Substitutions in a minibinder against Flavobacteriaceae SecB

The surface this binder covers on the preprotein translocase subunit SecB takes in an exposed strand, the adjacent helices, an acidic loop and part of the C-terminal tail. The binder has 88 residues, with four helices joined by loops. Nothing here has been assayed: all structures and binding effects are model predictions.

Target sequence: MSKKFDPTKLKIIEFKIVKGEIEAPYEFDSTVIDNYETNMSFNSSFNIEKSIVKANMGFSIETASSSNQKEATAKFDFVYLFKVDNLEEIIGEENDDDMIYIKNLLTAIAAISFSTSRGVLLTRLQGTSMKDYILSVIDPGNLLDEWAESIELSE

Starting binder: SAEAFLEKMIEGLAEEIEEASKNEDWQFVAPIVPLYEKFSKSKNPEIREIAKEIKRLLRGRDGKENNERMKALLERLLEIVRELRRRR

Predicted complex (target, then binder):
Amino acid sequence: MSKKFDPTKLKIIEFKIVKGEIEAPYEFDSTVIDNYETNMSFNSSFNIEKSIVKANMGFSIETASSSNQKEATAKFDFVYLFKVDNLEEIIGEENDDDMIYIKNLLTAIAAISFSTSRGVLLTRLQGTSMKDYILSVIDPGNLLDEWAESIELSE
Amino acid sequence: SAEAFLEKMIEGLAEEIEEASKNEDWQFVAPIVPLYEKFSKSKNPEIREIAKEIKRLLRGRDGKENNERMKALLERLLEIVRELRRRR
């Protein structure tokens, strides 16, 4: 049985928005927004017996305006469940030194979750002061490494 | 400093591991996998043994116990890094 990521063996079986917050002053002027600052988080857990992977995707978004107005913020936490029919094969045996198959699975899970979150954020921010926000495109091949590096302290 | 970076990383990972440990069916895995890749290539044999145990825990089926052991391994790694700094 192949240990490789195989789209025919991967399904999203559940999605939930477990946090959705948008906050802006009544007088907030969306026409002077210069930029959006996005911070994201990702973590994942396995249920090996059920061949399920959970992905938690968090977003913190803040406007950056050309004026001195109080900025608008949004916070969202999403939870994805994936069925991965070959999860046990991907995890492999105790004496296997190579984690590439686990890393490739997690990279795919993160990339799919991130891309799906873009669509959810687009729809959830409609009718708000942040309606023009679009979650950026990123390189899915480096998502986990870039996320892990975002935890490091600057000195 | 490298110590301050590891301390912050371990505190953040400890929070995520504790959330996963509320359910024995779940094992925390990200972002530990990239850290495993670094540690398995270390010239320090104690660090390589930590990496070997991380690999074993990721493949185990006792989620809560494995998550607690993972946190302990990261704390042990922090002690090793602190000791190596004191010897400089």

Each variant is built on, and compared with, the best design so far, called the incumbent.

1. The predicted outcome of W26F is improved engagement of the target. The binder's loop residue Trp26 lies against target Ser45, Phe46, Asn47, Ile52, Lys54 and Leu81, and phenylalanine keeps all but Leu81. Binder Asp25 gains a backbone hydrogen bond to target Asn47, so the smaller ring may let the loop settle closer to the strand. This variant becomes the incumbent.

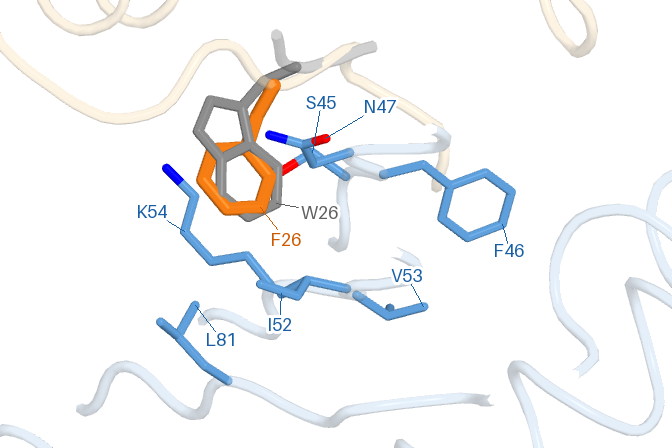
W26F near target Phe46, Ile52 and Lys54, with the old side chain gray, the new one orange and target residues blue. Each close-up shows one of several predicted models, with close polar atoms joined by dashes; the description keeps to bonds found in a majority of the models.

2. With L6I+F28L+R59H in place, the binder is predicted to roughly match the incumbent. Binder position 6 stays off the target, and Leu28 only grazes target Asn43, where phenylalanine sat firmly. In helix 3, His59 gives up arginine's hydrogen bond to the target's Glu93 backbone but adds one to Asp98. Gains and losses may cancel, and the incumbent stays.

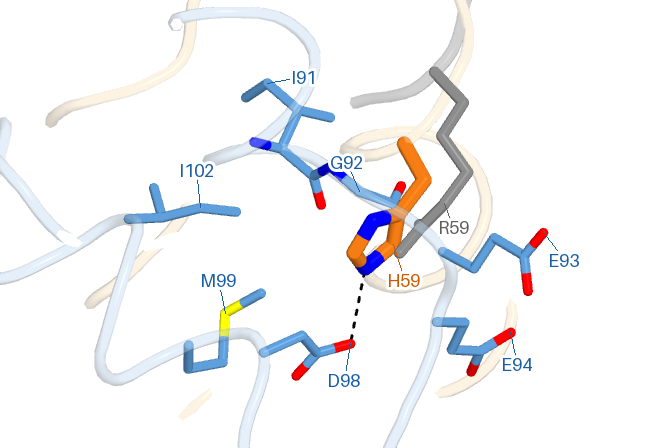
R59H beside target Ile91, Glu93 and Asp98.

3. M9Q+R59H+L84I makes predicted binding weaker. Binder Gln9 brushes target Trp147, Ile84 meets target Leu153, and His59 again bonds to target Asp98. Meanwhile, binder Ser42 and Lys43 lose their hydrogen bonds to target Glu155. A looser hold on the tail might explain the result, but no single substitution can be blamed. The variant is dropped.

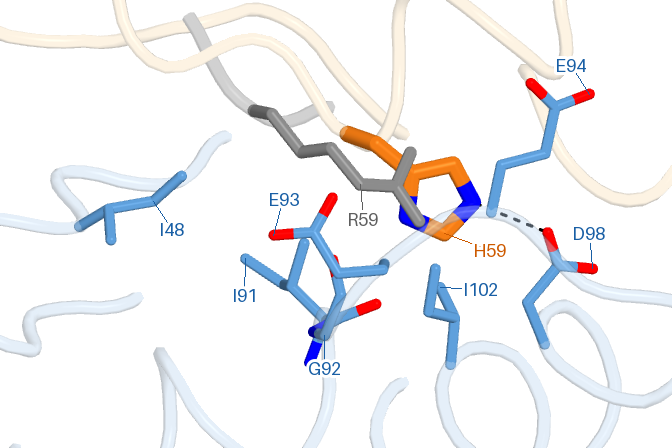
R59H with target Gly92, Glu94 and Asp98.

4. I32S+R61W in the binder is expected to lower affinity sharply. Position 32 has no steady target contact before or after. The binder's loop residue Arg61 rests against target Ile48 and forms a salt bridge with Glu88, while tryptophan does neither. Losing that charge pair is a plausible cause, though serine could also unsettle helix 2. Neither is kept.

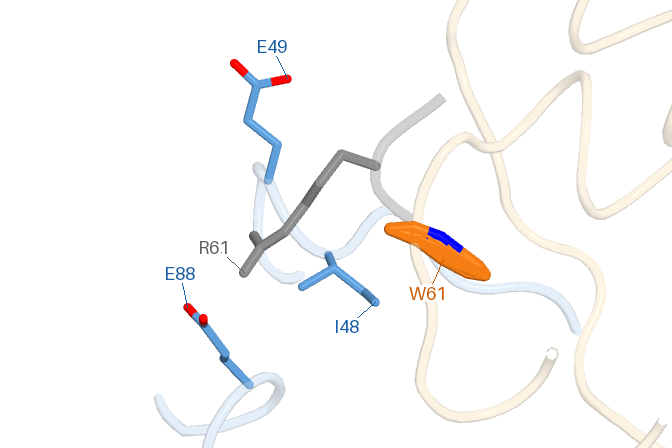
R61W near target Ile48, Glu49 and Glu88.

5. Against the target, the V29S+S42H variant is predicted to perform worse than the incumbent. Binder Ser29 keeps valine's backbone pairing with target Ser44 and adds hydrogen bonds, but offers less nonpolar surface to Phe46. Binder His42 trades serine's bond to target Glu155 for contact with Leu153. The added polar contacts apparently fail to cover the losses, so the incumbent stands.

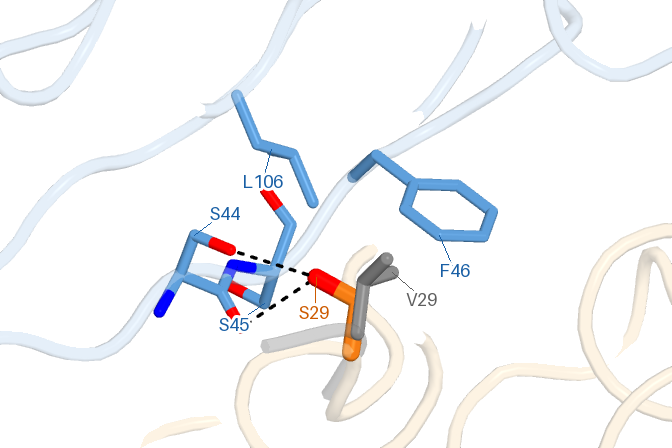
V29S alongside target Ser44, Ser45 and Phe46.

6. For L6I+I10L+A30S, the computed outcome is an improvement. In the binder's first helix, Ile6 now reaches target Ile151 and Leu153, while position 10 stays out of steady contact. Binder Ser30 retains alanine's backbone pairing with target Ser44, adds further hydrogen bonds to that residue and touches Asn43. Both strand and tail may benefit, and all three substitutions carry forward.

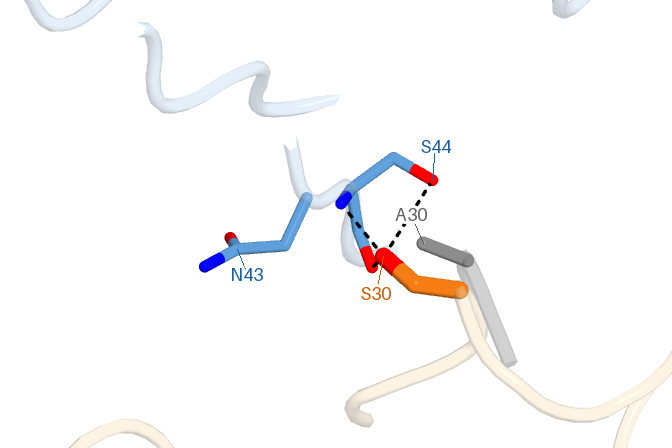
A30S next to target Asn43 and Ser44.

7. With E3M+L58F in place, the binder appears, in the model, to fall far short of the incumbent. Binder Glu3 touches target Leu153 and hydrogen bonds to Ser154, whereas methionine only skims Leu153. In helix 3, Leu58 lightly contacts target Phe46, Ile48, Ile91 and Met99, but phenylalanine settles on Met99 alone. Lost tail bonds or an awkwardly large ring could be responsible. Both are discarded.

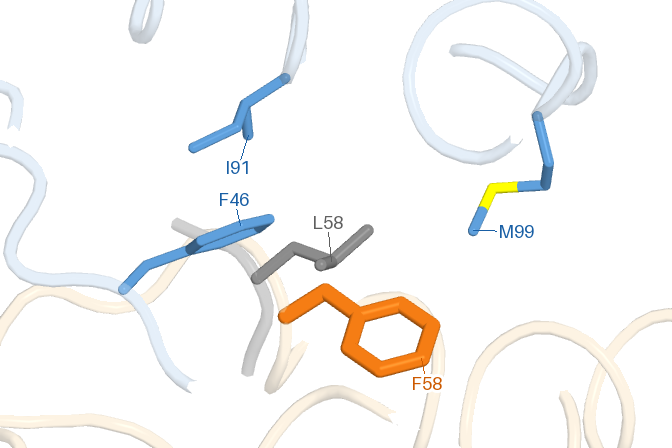
L58F among target Phe46, Ile91 and Met99.

8. M9Q+F28L makes modelled binding stronger. Binder position 9 still meets target Trp147, and position 28 still meets Asn43, so their own contacts explain little. Elsewhere, binder Glu16 gains a hydrogen bond to target Asn43, and Lys38 bonds to the target's Ala148 backbone. The pair joins the incumbent, although each appeared earlier in a rejected combination.

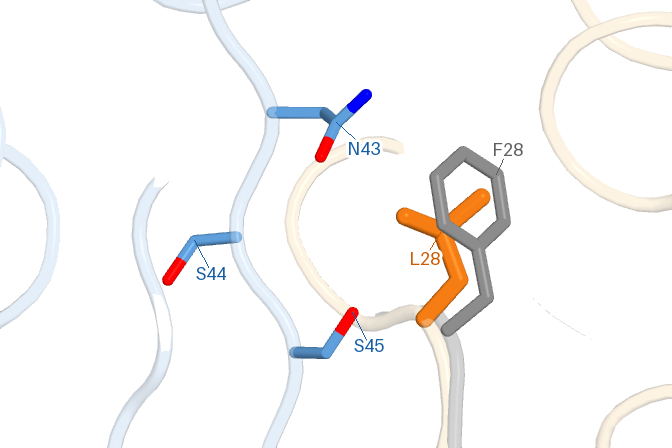
F28L beside target Asn43, Ser44 and Ser45.

9. S30A in the binder is expected to lower affinity substantially. Alanine preserves the backbone pairing with target Ser44 but loses serine's extra hydrogen bond to that residue's backbone, and binder Glu16 lets go of target Asn43. This isolated reversal suggests that the hydroxyl helps fasten the loop to the strand and contributed to the gain in variant 6. Ser30 stays.

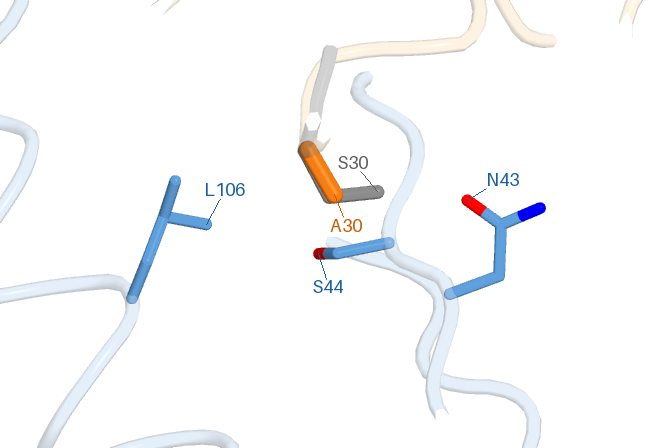
S30A near target Asn43, Ser44 and Leu106.

10. Against the target, the R59H variant is predicted to outperform the incumbent. Binder Arg59 hydrogen bonds to the backbone of target Ile91, Gly92 and Glu93. Histidine keeps the Gly92 bond, nestles against Ile91 and bonds to Asp98, while binder Lys55 gains a salt bridge to Asp98. The compact ring may fit this acidic loop better, a benefit perhaps masked by the other substitutions or the earlier background in variants 2 and 3. His59 is adopted.

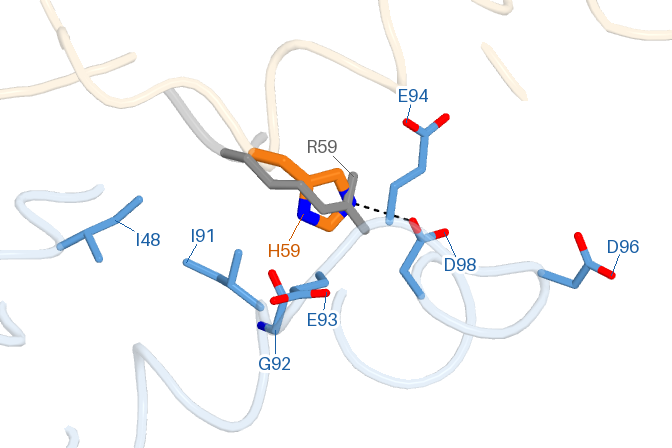
R59H with target Ile91, Gly92 and Asp98.

11. The modelled outcome of N23D+N44F+K52E+G63P is better engagement. Binder Asp23 turns a glancing contact with target Lys54 into a salt bridge. In another binder loop, Asn44 hardly reaches target Glu155, whereas Phe44 lies along Leu153, Ser154 and Glu155. Binder positions 52 and 63 have no steady target contact either way. The charge pair and aromatic cover are likely contributors, though neither is tested alone. All four are kept.

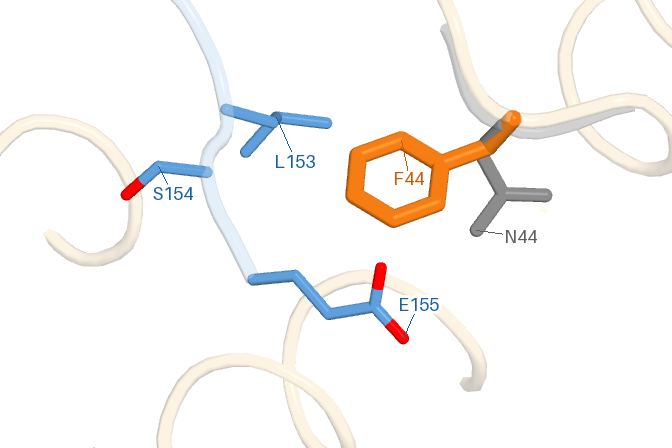
N44F by target Leu153, Ser154 and Glu155.

12. With I47K in place, the binder is predicted to underperform the incumbent. Ile47, in helix 3, lightly touches target Leu153, while lysine has no steady partner. Binder Phe5, Ile6 and Leu10 also lose contacts with the target's tail. A charge here may disturb the nonpolar surface on which the tail rests, and Ile47 is retained.

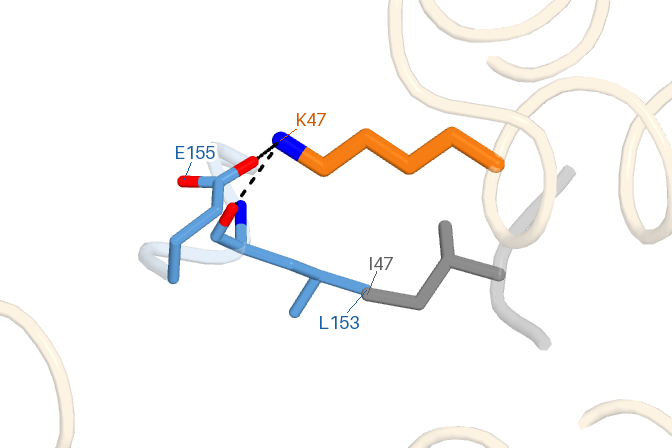
I47K near target Leu153 and Glu155.

13. F39M makes computed binding weaker. Phe39, in the binder's second helix, sits against target Trp147, and methionine does not hold that contact. Binder Lys38 also loses its bond to the target's Ala148 backbone. A rigid ring probably supports the tryptophan better than a flexible chain does, so Phe39 remains.

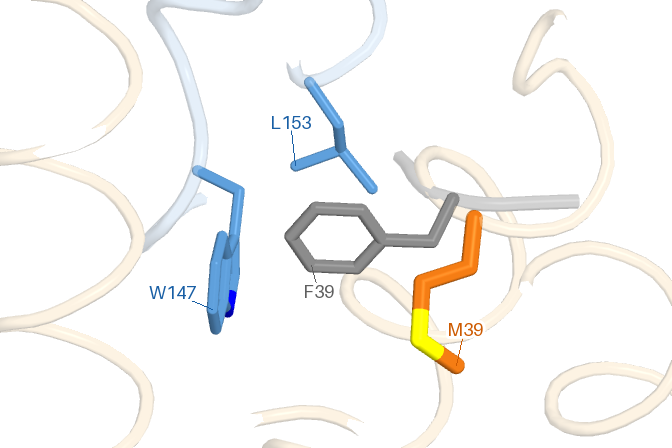
F39M with target Trp147 and Leu153.

14. K55L+L58F+R61L in the binder is expected to reduce affinity greatly. Leu55 keeps contact with target Met99 but loses lysine's salt bridge to Asp97 and hydrogen bond to the Asp96 backbone. Phe58 exchanges target Met99 for Phe46 while staying on Ile102. Leu61 abandons target Ile48 and Glu88. Removing positive charges from beside an acidic surface is a likely cause, although L58F also featured in the steep drop of variant 7. The set is rejected.

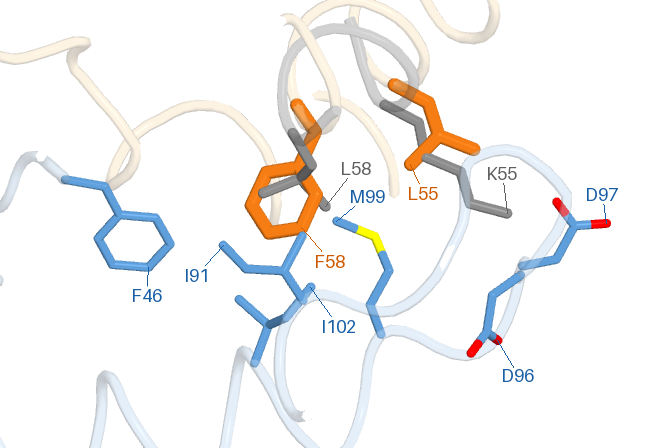
L58F and K55L near target Phe46, Asp97, Met99 and Ile102.

15. Against the target, the L10R variant is predicted to do worse than the incumbent. Binder Leu10 has by now come to rest on target Trp147, but arginine makes no steady contact. Binder Phe5 and Ile6 lose target Ile151 as well, suggesting that the charge disrupts helix 1's nonpolar hold on the tail. Leu10 is kept.

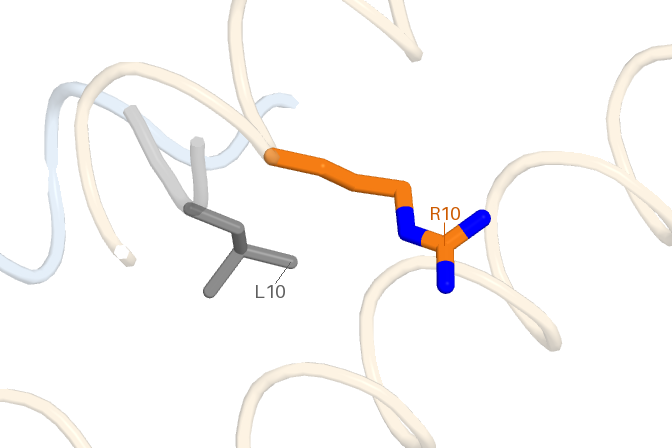
L10R, with the old binder laid onto the new pose and no target residue close enough to draw.

The best design overall is variant 11, which carries L6I+M9Q+I10L+N23D+W26F+F28L+A30S+N44F+K52E+R59H+G63P. It is predicted to bind far better than the starting design, and its interface is modelled with confidence.

Final binder: SAEAFIEKQLEGLAEEIEEASKDEDFQLVSPIVPLYEKFSKSKFPEIREIAEEIKRLLHGRDPKENNERMKALLERLLEIVRELRRRR

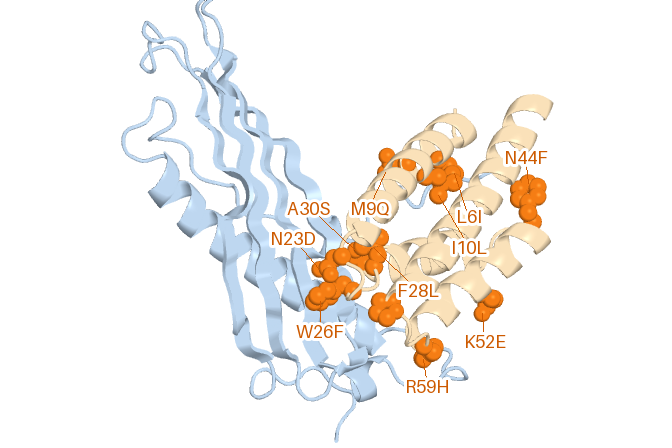
The final complex, with the target pale blue, the binder pale orange and side chains that differ from the start as orange spheres.

Along the target's strand, the predictions favor a binder loop that pairs its backbone with Ser44 and Phe46. Binder position 26 does better with phenylalanine than tryptophan, and position 30 with serine than alanine, each shown in isolation. Valine at 29 and an aspartate at 23, facing target Lys54, have support only from combined substitutions.

Around the target's acidic loop and the neighboring helices, the predictions favor histidine at binder position 59, with Lys55 and Arg61 positioned to pair with target Asp97 and Glu88. Leucine appears to suit position 58, beside target Met99 and Ile102.

The target's tail, especially Trp147, Ile151 and Leu153, is best served in these models by nonpolar binder residues: Ile6, Leu10, Phe39, Ile47 and probably Phe44. The predictions argue against positive charges at 10 or 47 and against losing the ring at 39. Less directly, they also disfavor phenylalanine at 58 and hydrophobic replacements for the charges at 3, 55 and 61.